# Side-chain replacements in an antibody against a 2Fe-2S ferredoxin

The antibody Fv described here covered a patch of helix, strand and loop on the 2Fe-2S ferredoxin of *Thermoflavimicrobium dichotomicum*, a surface mixing charged and nonpolar side chains. All structures and binding outcomes came from computation, not measurement.

Target sequence: MSMVTICIRFRSGEEHVIEVQVGSNLLLEAVQRSIPIPFRCTRGNCGKCLVRITEGLEQTSGITTAEVQKMDPGQIEQGYRLACQTDVFGNVKVDIESS

Starting antibody: VH: QVQLQQPGAELVKPGTSMKLSCKASGYTFTKYSIHWVKQRPGQGLEWIGMILAINGKAKYNENFKSKATLTVDKSSSTAYMQFSSLTSEDSAVYYCVRKILSPRLLLRGLEYWGQGTTLTVSS VL: DIVLTQSPASLAVSLGQRATISCRASESVSAGSRNYLHWYQQKPGQPPKLLIFRGSSLESGIPVRFSGSGSRTDFTLTINPVEADDVATYYCHQADETPYTFGSGTKLEIK

Folding the sequences together gives this model.
Amino acid sequence: MSMVTICIRFRSGEEHVIEVQVGSNLLLEAVQRSIPIPFRCTRGNCGKCLVRITEGLEQTSGITTAEVQKMDPGQIEQGYRLACQTDVFGNVKVDIESS
Amino acid sequence: QVQLQQPGAELVKPGTSMKLSCKASGYTFTKYSIHWVKQRPGQGLEWIGMILAINGKAKYNENFKSKATLTVDKSSSTAYMQFSSLTSEDSAVYYCVRKILSPRLLLRGLEYWGQGTTLTVSS
Amino acid sequence: DIVLTQSPASLAVSLGQRATISCRASESVSAGSRNYLHWYQQKPGQPPKLLIFRGSSLESGIPVRFSGSGSRTDFTLTINPVEADDVATYYCHQADETPYTFGSGTKLEIK
């Protein structure tokens, strides 16, 4: 059983470190632990779950059609993801830049 | 073999509208973005903008929004930059640059450049 | 817009010596430990060629005598030892936010 670490940091400086199974969804794991990542949906339609992957982006699932349609092209190239569209396969650090 | 094929030179008159091409081959066009960069002789590099090949969604440097329009033709795997009303200030080398939209390689800078088109706007 | 200030504008170095080129950003170009700053080499008549990505990672096929260091706002490209093939103009480039920007360039010559 392979576990990986997700470190979630908010603009306030509040930080959460969780361990999840390889391939777990970023938003769902955070919600299960009552970590307040903003979201309105889980299908990528609203864009509320925007995070910036500051470490481990290369260890995440591919960019989805929903992300291409919803996100600014610059955001995609700057390491932003929609948390609901992101599965993690290695250790990651994410910043929540929206409040 | 990856290639971004650009015309070597173009000579045009002021006030003309024209379209520069960047024909891609040797890779899956729709999995990449295309960036455009301007370089005047003896000057530095200016980012014009970028376009996603899969859906034609573009992002512009504000300084170029009224001058250039970026488009793609997926059927020919070609990116275009169209100028409105050329002036002598538009004389420069224009590069197209591809960038993969894969998380594994996304943050590696602008790694594959076309050879550039030298545009001369002269009466 | 993030302004990248390179110094020096030109540099003459003897073969075998060390060349050091500085790039200072007007705002941090780092997100966490990840640097969104890259270095390019450009020879006359050629497109820019990527040397160093993310501040310090060496691009495939680039000699190990090129190295990069720095974070946030202060970055350095080092060429050691300098060889004749290194005569070129060097640019830093930030991809932290749009519009993406380049430094004004540093011309390296052999003295």
């Amino acid at each position: 059983m392979s576990m990986v670490t997700i470190c979630i940091r908010f603009r306030s400086g509040e930080e959460h470190v969780i361990e999840v199974q390889v391939g777990s969804n970023l938003l769902l794991e955070a919600v299960q632990r009552s970590i307040p990542i903003p979201f309105r949906c889980t299908r990528g339609n609203c864009g509320k779950c925007l995070v910036r992957i500051t470490e481990g982006l290369e260890q995440t699932s591919g960019i989805t059609t929903a992300e291409v349609q919803k996100m600014d092209p610059g955001q995609i190239e700057q390491g932003y993801r929609l948390a609901c569209q992101t599965d993690v396969f290695g250790n990651v650090k994410v910043d929540i830049e929206s409040s | 073999q990856v290639q971004l094929q650009q015309p070597g030179a173009e000579l045009v008159k002021p006030g003309t509208s024209m379209k520069l091409s960047c024909k891609a081959s040797g890779y899956t066009f729709t999995k990449y973005s295309i960036h455009w960069v301007k370089q005047r002789p003896g000057q530095g590099l200016e980012w014009i903008g970028m376009i996603l090949a899969i859906n034609g969604k573009a992002k512009y440097n504000e300084n170029f929004k009224s001058k250039a329009t970026l488009t793609v033709d997926k059927s020919s795997s070609t990116a275009y930059m169209q100028f409105s009303s050329l002036t002598s200030e538009d004389s420069a080398v224009y590069y197209c640059v591809r960038k993969i939209l894969s998380p594994r390689l996304l943050l590696r800078g602008l790694e594959y450049w076309g050879q550039g088109t030298t545009l001369t706007v002269s009466s | 817009d993030i302004v990248l200030t390179q110094s020096p504008a030109s540099l003459a170095v003897s073969l075998g010596q060390r060349a050091t080129i500085s790039c200072r950003a007007s705002e941090s170009v780092s997100a966490g430990s990840r640097n969104y700053l890259h270095w390019y080499q450009q020879k006359p008549g050629q497109p820019p060629k990527l040397l160093i990505f993310r501040g310090s990672s060496l691009e495939s096929g680039i000699p190990v005598r090129f190295s990069g260091s720095g974070s946030r706002t202060d970055f350095t490209l080092t060429i050691n030892p300098v060889e004749a093939d290194d005569v070129a103009t060097y640019y830093c480039h930030q991809a932290d936010e749009t519009p993406y920007t380049f430094g004004s360039g540093t011309k390296l010559e052999i003295k």

Residues are numbered sequentially along each chain, not by an antibody convention. Each candidate was built from and compared with the parent sequence, meaning the best design up to that point.

Initially, the heavy chain surrounded target Pro73 and Glu77 on a short helix, and its CDR3 reached target Leu57, Gly62 and Ile63. The light chain met the strand around target Arg52 and the loop residue Gln78.

## Light Ser33Phe

Light Ser33Phe, in CDR1, was predicted to impair binding. The serine had hydrogen-bonded to target Glu55, whereas phenylalanine only rested against it. A nonpolar ring was probably a poor partner for the carboxylate.

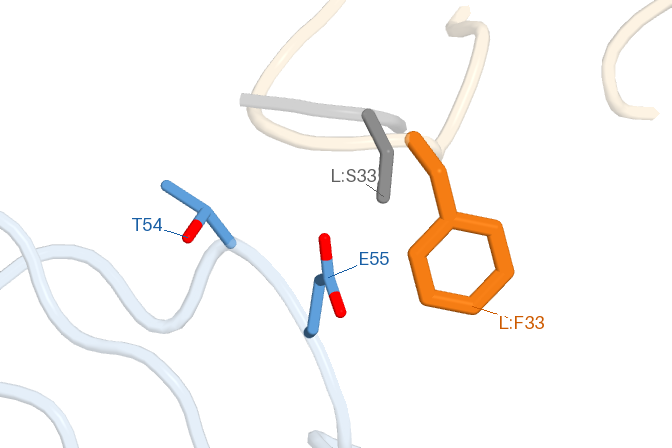
Light Ser33Phe near target Thr54 and Glu55, with the old side chain gray, the new one orange and target residues blue. Only one of the repeated predictions is pictured each time, with dashes for its possible hydrogen bonds; only those that persist from model to model count as bonds in the text.

## Heavy Ser33Asp and light Tyr100Trp

Together, heavy Ser33Asp and light Tyr100Trp were predicted to be strongly deleterious, and no reliable binding mode emerged. The CDR1 serine had hydrogen-bonded to target Glu77, while the CDR3 tyrosine had grazed target Gly74, Glu77 and Gln78. Aspartate may have repelled Glu77, or tryptophan may have been too bulky.

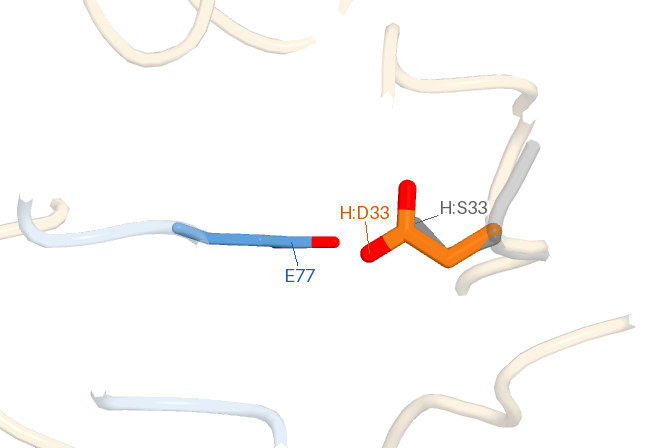
Heavy Ser33Asp beside target Glu77, with the candidate superimposed on the parent's pose.

## Heavy Leu106Phe and light Tyr36Leu

The candidate carrying heavy Leu106Phe and light Tyr36Leu underperformed in silico. Phenylalanine extended the CDR3 contact from target Glu77 to Leu57, Ile63 and Ile76. In light CDR1, however, Tyr36 had packed against target Arg52 and Gln78 and hydrogen-bonded to the Gln78 backbone, whereas leucine only brushed Arg52. Light Ala31 also lost its Arg52 contact, although light Tyr100 gained one with Gln78. The losses plausibly outweighed the added packing.

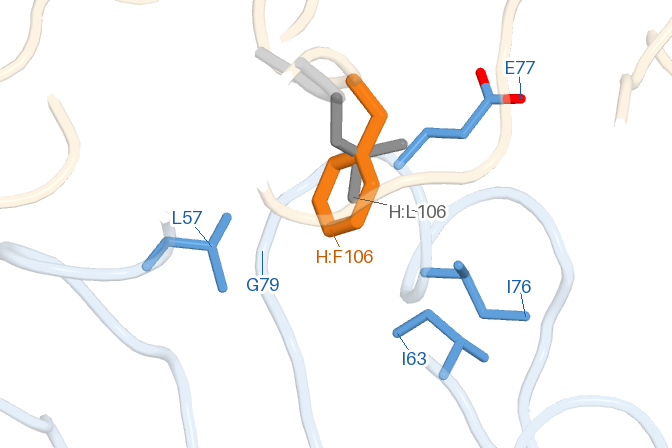
Heavy Leu106Phe among target Leu57, Ile63, Ile76, Glu77 and Gly79.

## Light Thr98Ile

Light Thr98Ile, in CDR3, was predicted to destabilize the complex severely. Threonine had lightly touched target Gly74 and Gln78. Isoleucine packed against Gly74, and light Asp96 gained a backbone hydrogen bond to Gln78. These gains did not explain the result, though the loop may have needed a small or hydroxyl-bearing residue.

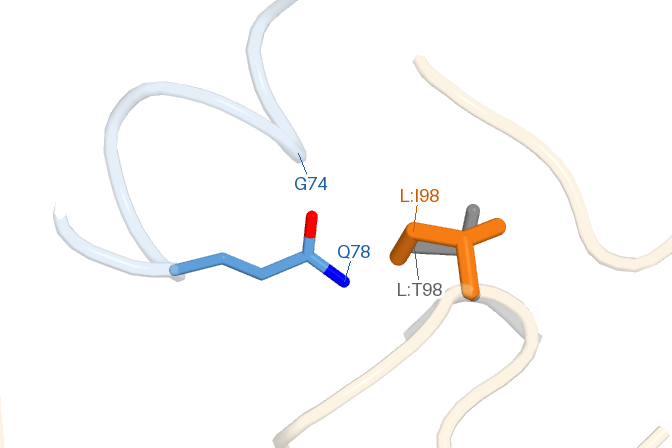
Light Thr98Ile near target Gly74 and Gln78.

## Light Glu97Gln

Light Glu97Gln, in CDR3, was predicted to improve binding. Both side chains merely skimmed target Gln78, but light Tyr100 now packed against that residue. Removing a negative charge near a surface bearing target Asp72 and Glu77 may have helped the loop settle. This candidate became the parent sequence.

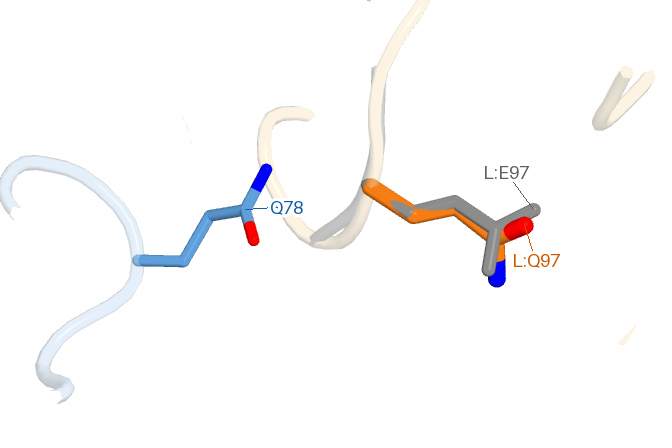
Light Glu97Gln beside target Gln78.

## Light Gln97Leu and Thr98His

Combining light Gln97Leu with Thr98His was predicted to impair binding greatly, and left no dependable pose. Both original residues had been at the margin of target Gln78, with Thr98 also near Gly74. The result was consistent with poor tolerance of larger residues at position 98, but the leucine could also have contributed.

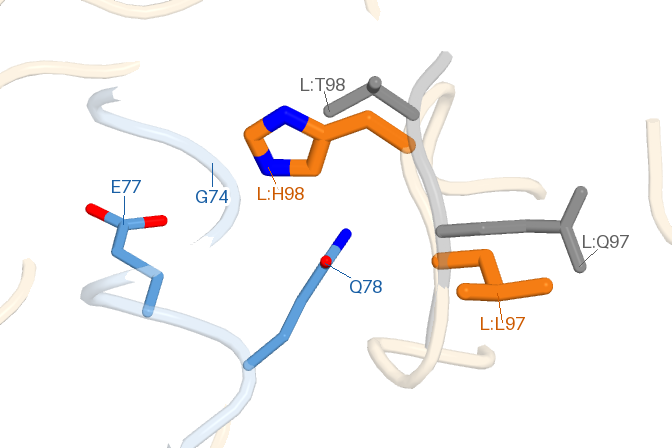
Light Gln97Leu and Thr98His with target Gly74, Glu77 and Gln78.

## Heavy Ile54Val and Lys57Asn

The CDR2 pair heavy Ile54Val and Lys57Asn was predicted to be neutral. Valine, like isoleucine, made only slight contact with target Val68. Lys57 had hydrogen-bonded to the backbone of target Gln69 and Met71 and lain against Pro73, while asparagine only grazed Val68, Gln69 and Pro73. Those hydrogen bonds thus appeared dispensable in this combination, and the parent sequence was retained.

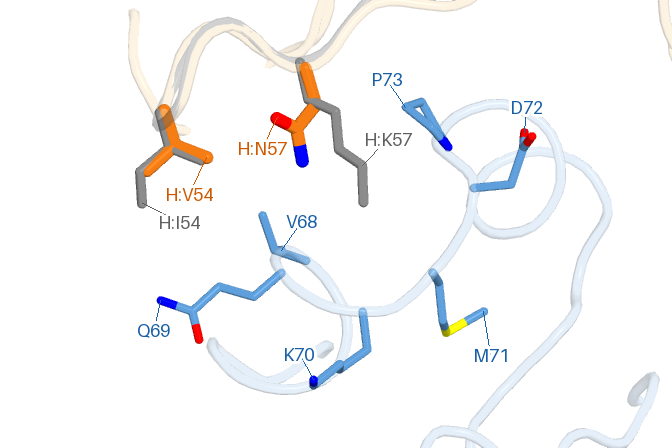
Heavy Ile54Val and Lys57Asn beside the target segment from Val68 to Pro73.

## Heavy Lys57Asp

Heavy Lys57Asp was predicted to be deleterious. Aspartate gave up the same hydrogen bonds, barely reaching target Val68 and Pro73, and light Tyr100 lost its packing against target Gln78. Since asparagine had been tolerated, the likelier cause was a negative charge placed near backbone carbonyls and target Asp72.

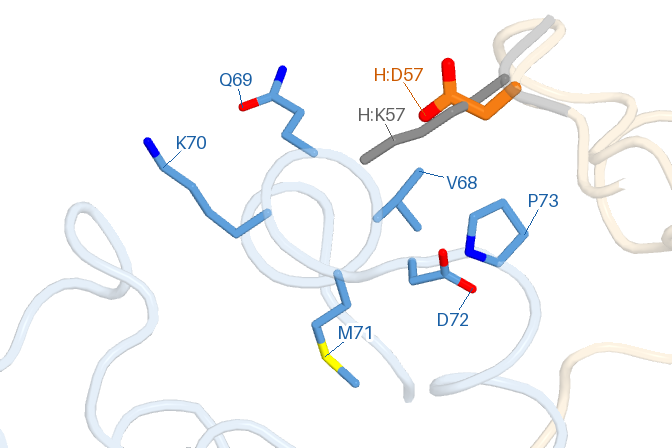
Heavy Lys57Asp near target Val68, Gln69, Met71, Asp72 and Pro73.

## Heavy Leu106Val and light Arg34Ile

With heavy Leu106Val and light Arg34Ile, the candidate outperformed the parent sequence in silico. Leu106 had contacted target Leu57 and Glu77 in that parent, and valine kept only Glu77. In light CDR1, Arg34 had formed a salt bridge with target Glu58 and a hydrogen bond to the Thr54 backbone; isoleucine instead packed against Thr54. Light Ser33 shifted its hydrogen bond from target Glu55 to the Thr54 backbone, and heavy Lys59 gained contact with target Pro73.

A snugger fit along the strand may have been worth more than the salt bridge, since such pairs often contribute little when exposed to water. Neither replacement was tested alone, and both passed into the new parent sequence.

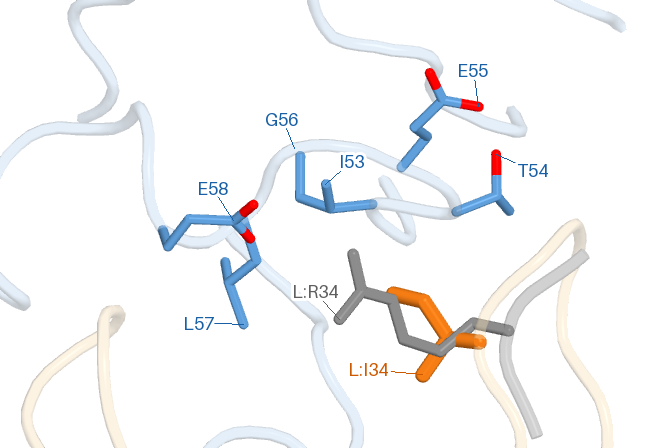
Light Arg34Ile along the target stretch from Ile53 to Glu58.

## Heavy Arg104Glu and light Tyr36Arg

Heavy Arg104Glu with light Tyr36Arg was predicted to destabilize the complex. The CDR3 glutamate lay against target Glu58, as arginine had. Light Arg36 kept the hydrogen bond to the target Gln78 backbone but lost the ring's packing and brought positive charge close to target Arg52. Light Ser33 also lost a hydrogen bond to target Thr54, and light Ile34 its packing there. Each replacement juxtaposed like charges, so either could have been responsible.

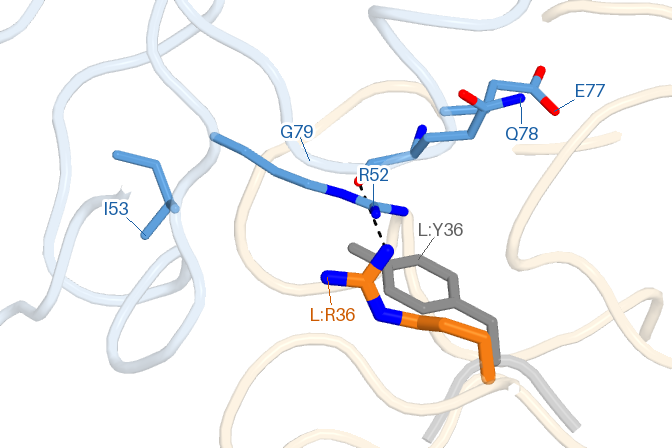
Light Tyr36Arg near target Arg52, Gln78 and Gly79.

## Heavy Val106Ala and light Asp96Tyr

Heavy Val106Ala with light Asp96Tyr performed about as well as the parent sequence in silico and was not adopted. Alanine scarcely reached target Glu77, and heavy Leu101 also lost its packing there. In light CDR3, tyrosine exchanged the salt bridge to target Arg52 for packing while preserving the backbone hydrogen bond. Light Tyr36 gave up its packing against Arg52 but bonded to the target Gly79 backbone. Gains and losses may have balanced.

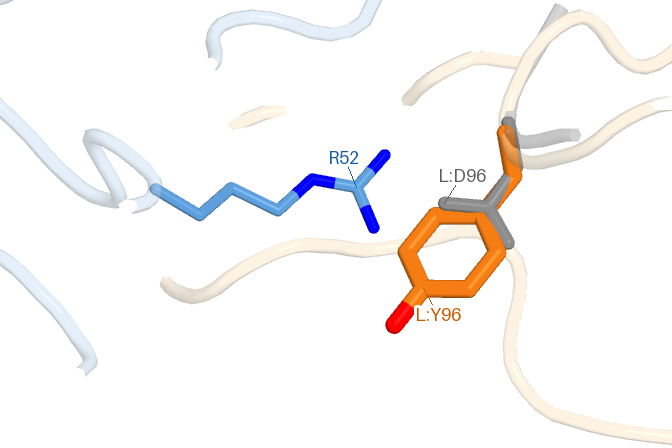
Light Asp96Tyr beside target Arg52.

## Heavy Asn55Ile and light Tyr36Ile

Binding was predicted to weaken with heavy Asn55Ile and light Tyr36Ile. The CDR2 isoleucine packed against target Val68, which asparagine had only skimmed, and heavy Leu107 gained contact with target Gln78. Light Ile36, however, hardly reached target Arg52 or Gln78 and lacked tyrosine's hydrogen bond, while light Ser33 lost a bond to target Thr54. New contacts elsewhere again seemed unable to make up for the tyrosine.

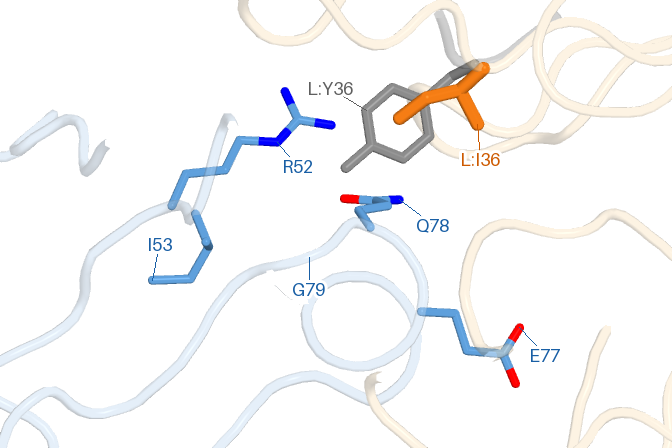
Light Tyr36Ile near target Arg52, Gln78 and Gly79.

## Heavy Ser33Ala

Heavy Ser33Ala was predicted to be neutral and was not carried forward. Alanine lost the hydrogen bond to target Glu77, and heavy Leu101 lost its packing there, but light Tyr100 formed a new hydrogen bond to that glutamate. A neighbouring donor could apparently stand in for the serine.

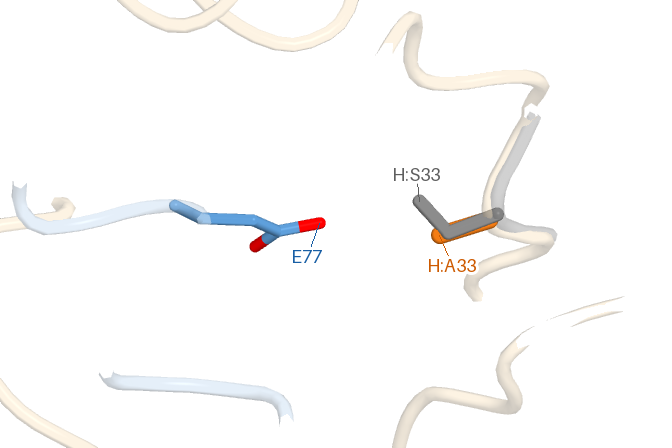
Heavy Ser33Ala beside target Glu77.

## Heavy Ile34Met

Heavy Ile34Met, in CDR1, left predicted binding essentially unchanged, so the parent sequence stood. Neither side chain contacted the target consistently, which probably explained the tolerance.

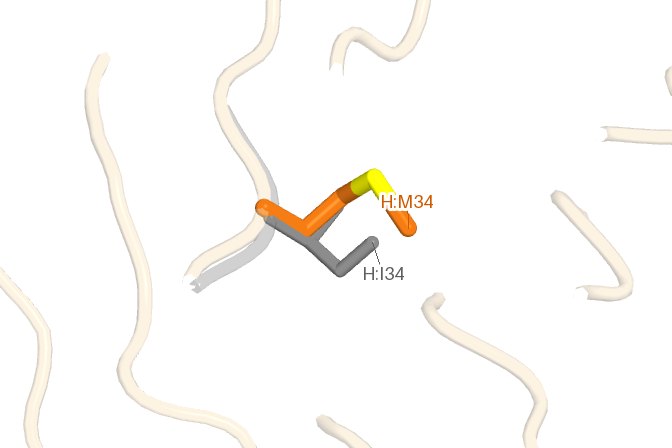
Heavy Ile34Met, with no target residue near enough to be drawn.

## Heavy Ala58Thr

The CDR2 replacement heavy Ala58Thr made no clear difference in silico and was not kept. Both residues were only marginally in touch with target Pro73. Heavy Lys59 lost its packing against that proline, at no evident cost.

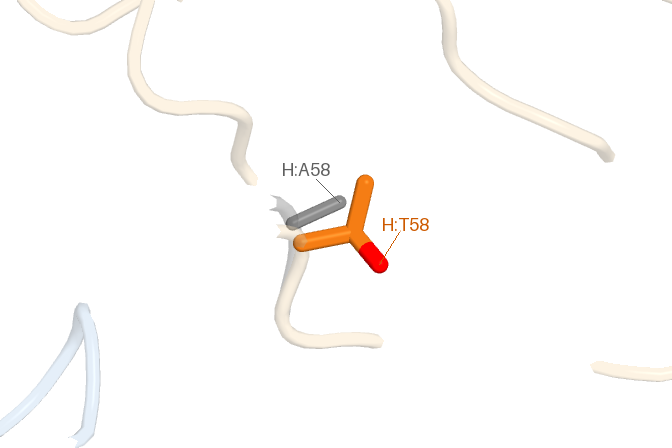
Heavy Ala58Thr, with no target residue within drawing range.

## Heavy Leu101Gly and light Tyr36Ile

Heavy Leu101Gly with light Tyr36Ile underperformed by a wide margin in silico, yielding no trustworthy pose. The pair removed CDR3 packing against target Glu77 along with the tyrosine's hold on target Arg52 and Gln78. Glycine may also have loosened the loop, although its effect was not isolated.

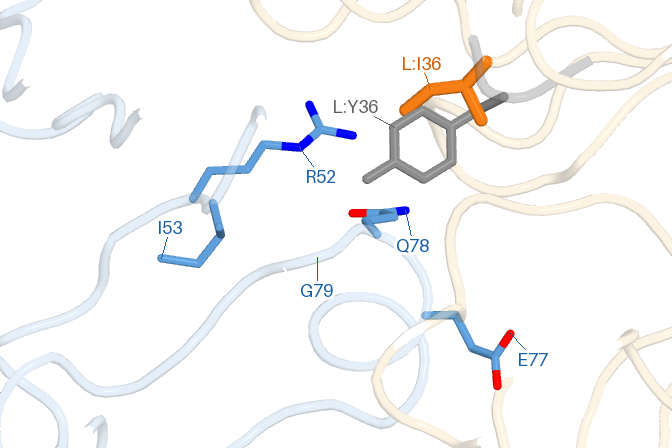
Light Tyr36Ile with target Arg52, Glu77, Gln78 and Gly79.

## The resulting design

The best design carried heavy Leu106Val, light Arg34Ile and light Glu97Gln. It was predicted to bind far better than the starting antibody, with a confidently modelled interface.

Final sequence: VH: QVQLQQPGAELVKPGTSMKLSCKASGYTFTKYSIHWVKQRPGQGLEWIGMILAINGKAKYNENFKSKATLTVDKSSSTAYMQFSSLTSEDSAVYYCVRKILSPRLVLRGLEYWGQGTTLTVSS VL: DIVLTQSPASLAVSLGQRATISCRASESVSAGSINYLHWYQQKPGQPPKLLIFRGSSLESGIPVRFSGSGSRTDFTLTINPVEADDVATYYCHQADQTPYTFGSGTKLEIK

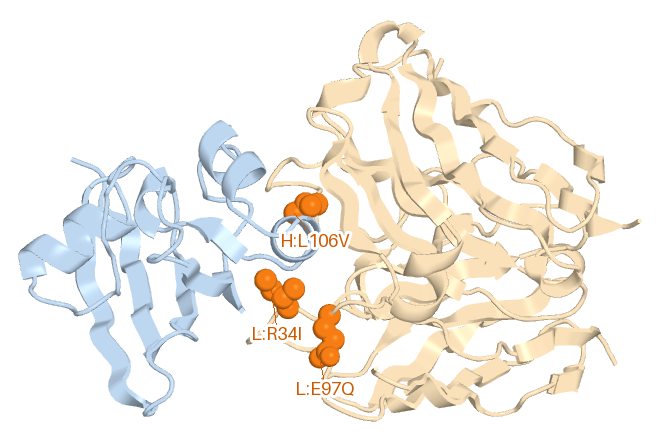
The final complex, with the target pale blue, the antibody pale orange and the side chains that differ from the start shown as orange spheres.

## What the predictions favored

On the light chain, the predictions favored tyrosine at position 36, spanning target Arg52 and Gln78. Every candidate lacking it fared worse, although each carried a second replacement. Neutral glutamine was preferred to glutamate at light 97, and small, polar residues at light 33 and 98. Isoleucine at light 34 suited target Thr54, at least alongside heavy Val106, while light 96 could apparently meet target Arg52 with either an acid or an aromatic ring.

On the heavy chain, the favored arrangement surrounded target Glu77 with hydrogen bonding from His35, a small uncharged residue at 33, and packing from Met50, Lys99, Leu101 and Val106. Met50 and Leu52 covered target Pro73, Lys59 paired with target Asp72, and Pro103 and Leu107 covered target Leu57. Several of these positions were never varied, so their importance was inferred from contacts alone.

The predictions argued against an acid at heavy 57 and against larger nonpolar residues at light 33 and 98. Less directly, they disfavored acids at heavy 33 and 104, arginine at light 36 and glycine at heavy 101. Matching local charge and preserving the light-chain fit appeared to matter more than adding contacts.